# Residue replacements in a minibinder directed at THSD7B

The target was a TSP type-1 domain of mouse thrombospondin type-1 domain-containing protein 7B (THSD7B): QLYWETSAWGSCSENTLVTALNVTIGWNGEATCGVGIQTRKVFCIKSHVGQVMTKRCPESTRPETVRPCFLPCK

The starting design was an 87-residue minibinder: NPLPGGPATAEQLYQFILRVMRKQVKAIKGLKEYKAILKAIRKFLRRIRRAYKKSKGNAVKFFKAATKLALTYRKDVLKIIAKAKAQ

Backbone model:
């Protein structure tokens, strides 16, 4: 009756982890490759109704909205 | 086997962090704060290794832990730099 749906994952881009690690200046370019972050939207769907408030779907099965992704270095 | 823009494994993330931090060590050579920052880097890397082991291959779990640890590391380094400027 209630279930989660997701959008497609967005593009892989630079992330907070890389920014935090580059606290000392003088290192760049390569810091933008290797690992990035991608996001997606999550929707709580009620059968035959459509999107409802996210609180109605079980939190225990909520899909991830963020994940690390591979940025090839070049 | 990663595709461009596809999910990274916990191991890929861990090796990435190691690579970045080796470059940070090289970048701080010659700074008067070198020893203090290196100590912070070593502490950060010990915490990262523990978080990686706890993740048991779960990339999202490790990523969340690593981001939190990285923010603490950044805070520690900024304090070291600020203290050196005050003197």

The site on the target comprised a helical stretch bearing Leu17, Val18 and Leu21, a loop including Val23 to Trp27, and strands spanning Val35 to Gln38 and Val66 to Phe70. All structures and outcomes described here were computed, and none was measured. Each variant was made from, and compared with, the best design so far, termed the reference. The first reference was the starting design, which could not be placed reliably on the target.

## 1. Q24R

Q24R left predicted binding essentially unchanged. In binder helix 1, Arg24 hydrogen-bonded to target Asn22, Thr24 and the backbone of Leu21 and Asn22, and lay against Trp27. The variant thus had a defined placement, but this brought no evident advantage, and Gln24 was retained.

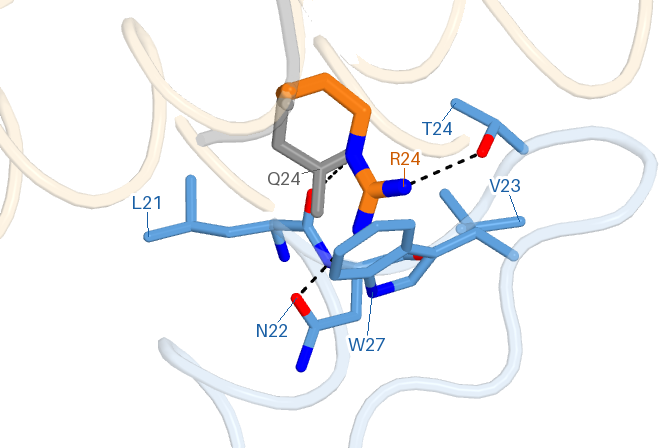
Q24R beside target Leu21, Asn22, Thr24 and Trp27, with the old side chain in gray, the new one in orange and target residues in blue. In every panel, a dashed line is a polar contact in that particular model; the discussion ignores those that don't recur across predictions.

## 2. R74K

Following R74K, the target was predicted to be bound about as well as by the reference. The replacement conserved a positive charge in binder helix 3. The binding mode remained unresolved, and Arg74 stayed.

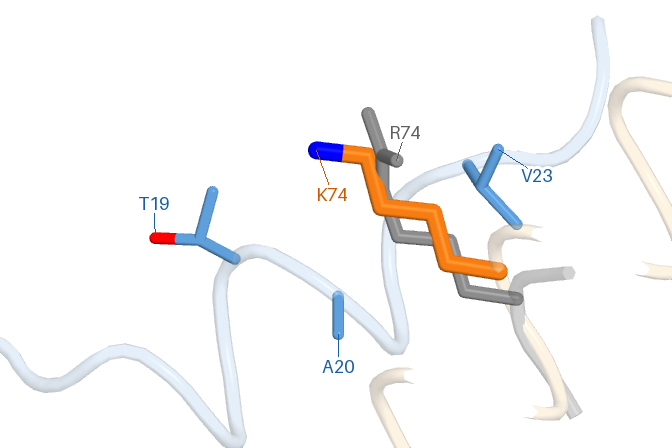
R74K with target Thr19, Ala20 and Val23.

## 3. L78V

Relative to the reference, L78V was expected to bind about the same. Shortening this aliphatic side chain in binder helix 3 produced no dependable placement, and the variant was set aside.

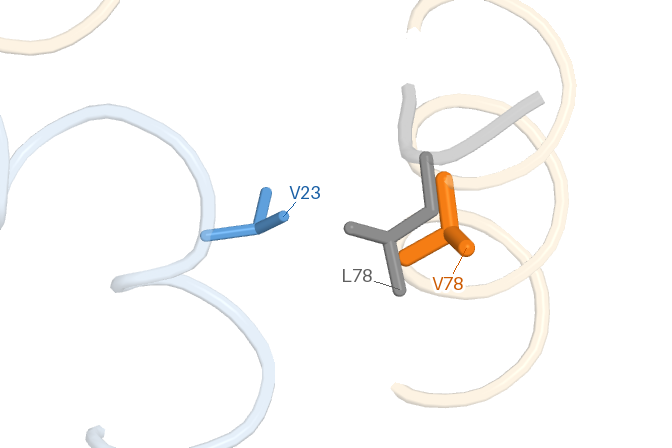
L78V with target Val23.

## 4. K23A

K23A was a predicted regression and was discarded. It removed a long, charged side chain from binder helix 1. Neither design docked convincingly, so contacts could not explain the loss.

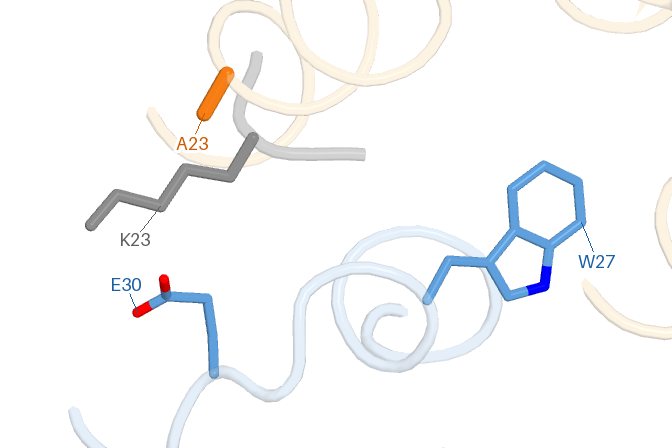
K23A with target Trp27 and Glu30.

## 5. I28L

After I28L, modelled binding roughly matched that of the reference. Moving the branch point of this hydrophobic side chain in binder helix 1 left the binder's position uncertain, and the starting design remained the reference.

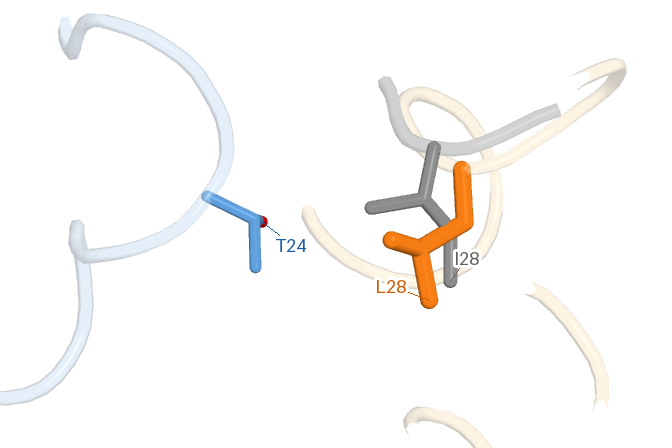
I28L with target Thr24.

## 6. V20K

Compared with the reference, V20K was predicted to bind better. The binder now adopted a defined pose in which Lys20, in helix 1, rested against target Leu21 and hydrogen-bonded to Asn22. Lysine combines an aliphatic stem with a polar tip, which may have helped settle this particular design on adjacent hydrophobic and polar residues. The variant became the reference.

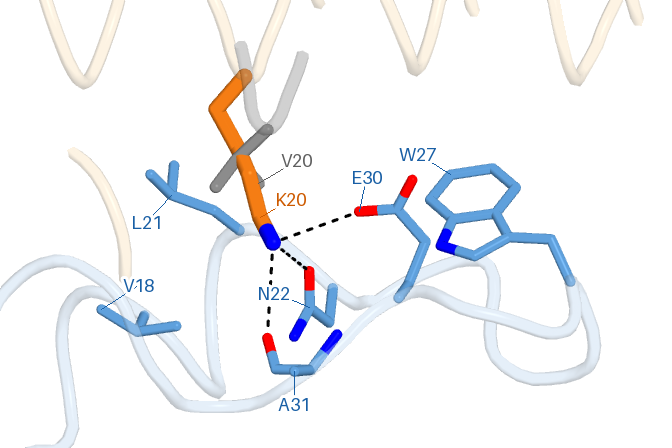
V20K with target Val18, Leu21, Asn22, Trp27, Glu30 and Ala31.

## 7. F16Y

F16Y marked a decline in predicted binding. Phe16, in binder helix 1, had lain against target Val18, Gly34 and Val35, whereas the tyrosine variant could no longer be placed reliably. The added hydroxyl was probably ill suited to this largely nonpolar patch, and phenylalanine was kept.

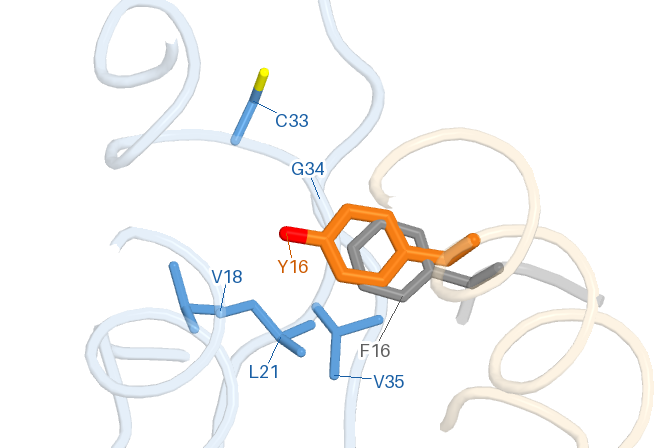
F16Y with target Val18, Leu21, Gly34 and Val35.

## 8. Q24D

Following Q24D, the target was expected to be bound better than by the reference. Binder Gln24 had hydrogen-bonded to the backbone of target Leu21 and contacted Trp27. Aspartate instead met target Ile25 and hydrogen-bonded to its backbone, as suits a carboxylate near an amide NH.

The pose shifted, bringing binder Leu3 and Phe16 against target Phe70 and binder Ile17 against target Leu21. Meanwhile, binder Pro2 and Gly5 lost interactions with target Phe70, and binder Pro4 left target Pro72. The gain may therefore have reflected the whole rearrangement. Q24D was carried forward with V20K.

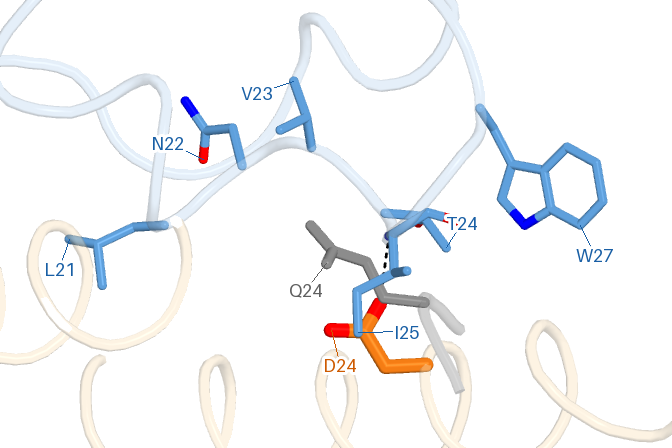
Q24D with target Leu21, Thr24, Ile25 and Trp27.

## 9. A8V

Relative to the reference, A8V was computed to bind better. In the binder's N-terminal loop, alanine and valine both formed a backbone hydrogen bond with target Pro68 and contacted Pro68, Cys69 and Phe70. The pose moved again, restoring the interactions of binder Pro2, Pro4 and Gly5, while binder Leu3, Gln12 and Phe16 left target Phe70. Valine is larger and favors an extended backbone, so it plausibly supported pairing with the target strand. A8V joined the reference.

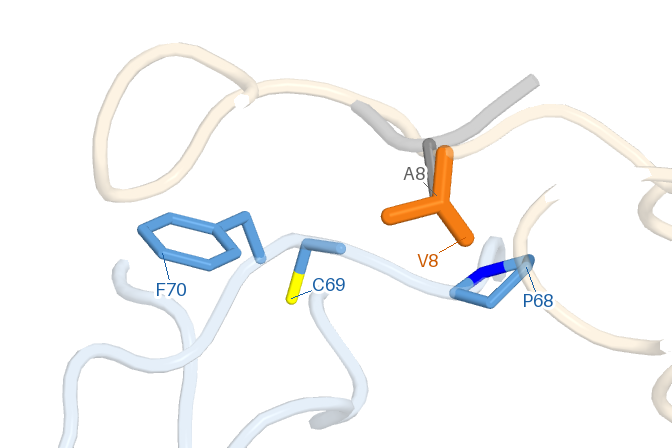
A8V with target Pro68, Cys69 and Phe70.

## 10. K20L

K20L made no appreciable difference to predicted binding. Binder Lys20 had by now been touching target Leu21 and hydrogen-bonding to its backbone, whereas leucine contacted target Ala31. Binder Ile17 and Met21 gained packing with target Leu17 and Leu21, respectively, but the salt bridge from binder Lys23 to target Glu30 disappeared. Hydrophobic gains may have offset polar losses, and Lys20 was retained.

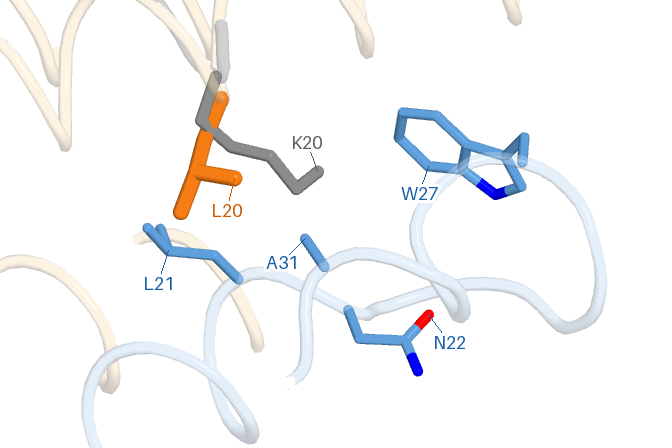
K20L with target Leu21, Asn22, Trp27 and Ala31.

## 11. P4Y/F63I/V77N

Following P4Y/F63I/V77N, the target was predicted to be bound less well. In binder helix 3, Phe63 had contacted target Asn15, Leu17, Ile37 and Pro68; isoleucine kept only Pro68 of these and reached Leu21 and Val35. Binder Asn77 lost the contact that valine had made with target Val23.

In the shifted pose, binder Tyr4 kept target Pro72 and hydrogen-bonded to the Cys73 backbone but left Phe70, and binder Gly5 lost its hydrogen bonds to target Gln38 and Phe70. Poorer hydrophobic fit and disturbed loop pairing were both plausible causes, though no replacement could be blamed individually. None was kept.

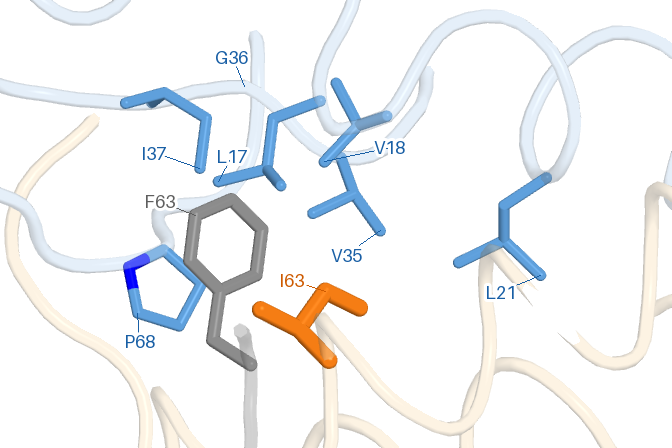
F63I with target Leu17, Leu21, Val35, Ile37 and Pro68.

## 12. K23H

Against the reference, K23H was expected to bind similarly. Histidine gave up the lysine's salt bridge with target Glu30 and only grazed target Gly26, while binder Asp24 and Ile28 came against target Thr24. The bridge appeared dispensable in this setting, and the reference was unchanged.

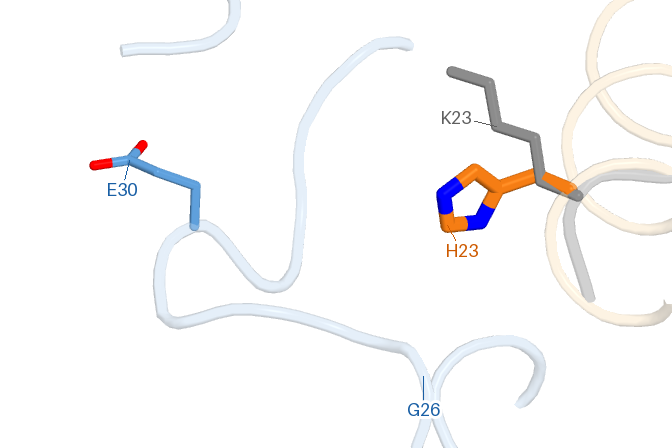
K23H with target Gly26 and Glu30.

## 13. P2A/F16H/I17M

P2A/F16H/I17M was a regression in modelled binding. Binder Ala2 preserved the proline's contact with target Phe70, and binder Met17 met target Leu21, where isoleucine had merely brushed target Leu17. Binder His16 stayed against target Gly34 and Val35 but exchanged Val18 for hydrogen bonds to Asn22 and the Leu21 backbone. As with F16Y, added polarity at this position may have been unfavorable, although the accompanying replacements and a shift in pose prevented firm attribution. The variant was dropped.

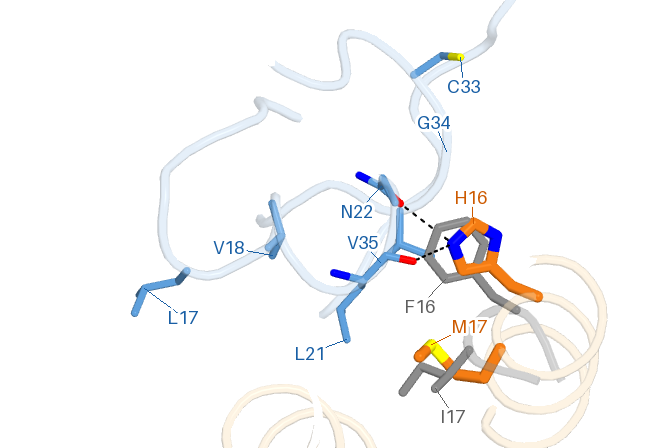
F16H/I17M with target Leu17, Val18, Leu21, Asn22, Gly34 and Val35.

## 14. L3N/K20V/A27L

After L3N/K20V/A27L, the target was predicted to be bound about as well as before. Binder position 3 still only skimmed target Phe70, and binder Leu27, like alanine, lay against target Trp27. Binder Val20 contacted target Leu21 without the lysine's hydrogen bond. The earlier benefit of lysine thus seemed to depend on context, or its loss was compensated here. The reference was retained.

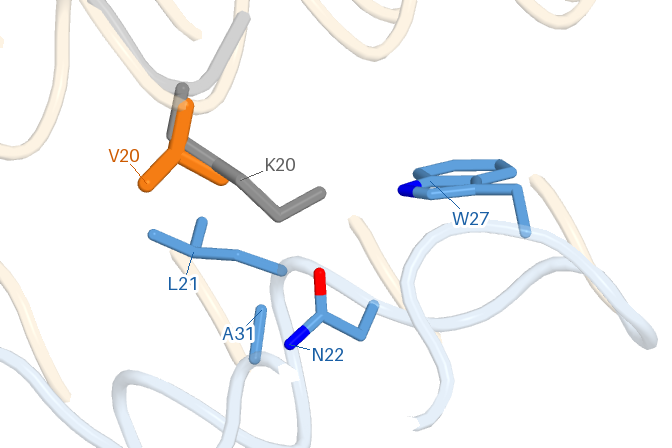
K20V with target Leu21, Asn22, Trp27 and Ala31.

## 15. K20L/K23L/A66L

Relative to the reference, K20L/K23L/A66L was predicted to bind worse. Binder Leu20 traded a hydrogen bond for broader packing with target Val18, Leu21, Trp27 and Ala31. Binder Leu23 exchanged the bridge to target Glu30 for contact with Trp27, and binder Leu66, in helix 3, met target Leu17 as alanine had. Elsewhere, binder Val8 lost its backbone bond to target Pro68. Since K20L alone had been neutral, the cost probably arose from the other replacements or their combination, and all were discarded.

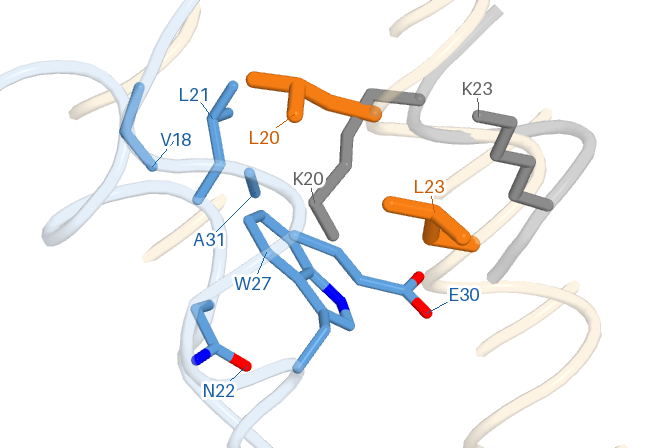
K20L/K23L with target Val18, Leu21, Trp27, Glu30 and Ala31.

## 16. P4D/D24Q/A27L

P4D/D24Q/A27L was a predicted improvement and became the reference. Binder Asp4 kept the proline's contact with target Pro72 but lost Phe70. The restored binder Gln24 hydrogen-bonded to target Thr24, whereas aspartate had most recently rested on target Trp27. Binder Leu27, in helix 1, reached target Ile25 as well as Trp27.

Binder Lys20 also moved its backbone-directed hydrogen bond from target Leu21 to Ala31, and the bridge to target Glu30 was lost. Closer engagement of the target loop was a reasonable explanation, but no single replacement could be credited, and A27L had already appeared in a neutral combination.

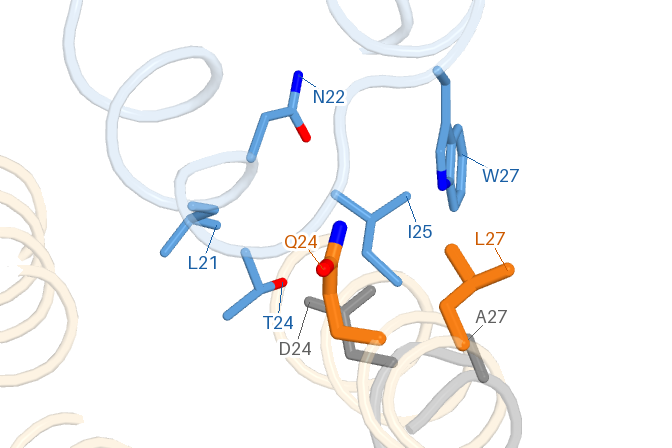
D24Q/A27L with target Thr24, Ile25 and Trp27.

## 17. T67Y

Following T67Y, the target was expected to be bound far worse than by the reference. Thr67, in binder helix 3, had scarcely reached target Thr16 and Leu17, whereas tyrosine pressed against both and hydrogen-bonded to Thr16. However, binder Gly5 lost its bonds to target Gln38 and Phe70, and binder Asp4 moved from target Pro72 to Ser11 and Cys12. The bulky ring may have gained local contacts at the expense of the loop pairing, and threonine was kept.

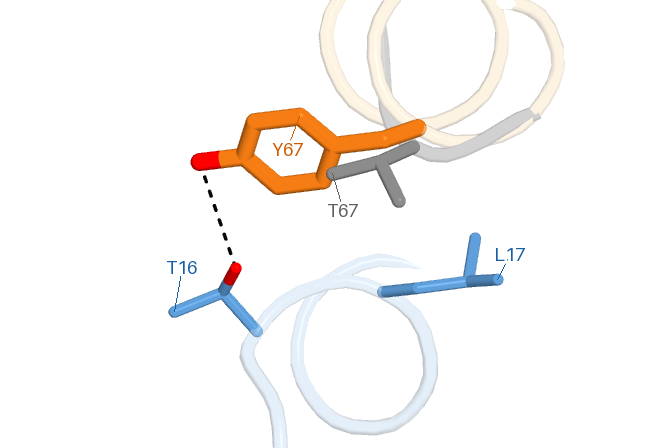
T67Y with target Thr16 and Leu17.

## The final design and the preferences of the site

The best design overall was variant 16: NPLDGGPVTAEQLYQFILRKMRKQVKLIKGLKEYKAILKAIRKFLRRIRRAYKKSKGNAVKFFKAATKLALTYRKDVLKIIAKAKAQ

It differed from the start by P4D/A8V/V20K/A27L, position 24 having returned to glutamine. It was predicted to bind far better than the starting design, although confidence in its interface was only moderate.

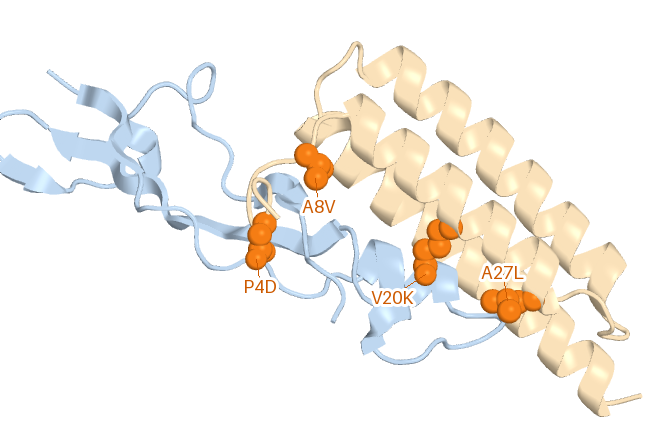
The final complex, with the target in pale blue, the binder in pale orange and side chains that differ from the start as orange spheres.

The predictions favored an N-terminal binder loop paired with the target strand, with backbone bonds from binder Gly5 and Gly6 to target Phe70, and from a β-branched binder Val8 to target Pro68. In helix 1, they favored a nonpolar aromatic Phe16 over target Val18, Gly34 and Val35. Binder position 20, beside target Leu21, was served by lysine but tolerated aliphatic residues in later backgrounds. A hydrogen-bonding residue at binder position 24 and hydrophobic Leu27 and Ile28 met the target loop. In helix 3, the favored design placed aromatic Phe63 against target Leu17, Ile37 and Pro68, and hydrophobic Val77 against target Val23, although neither binder position was varied alone.

The predictions argued against polar groups at binder position 16 and, most strongly, a bulky tyrosine at position 67. New side-chain contacts usually failed to compensate when backbone pairing with the target strand was lost.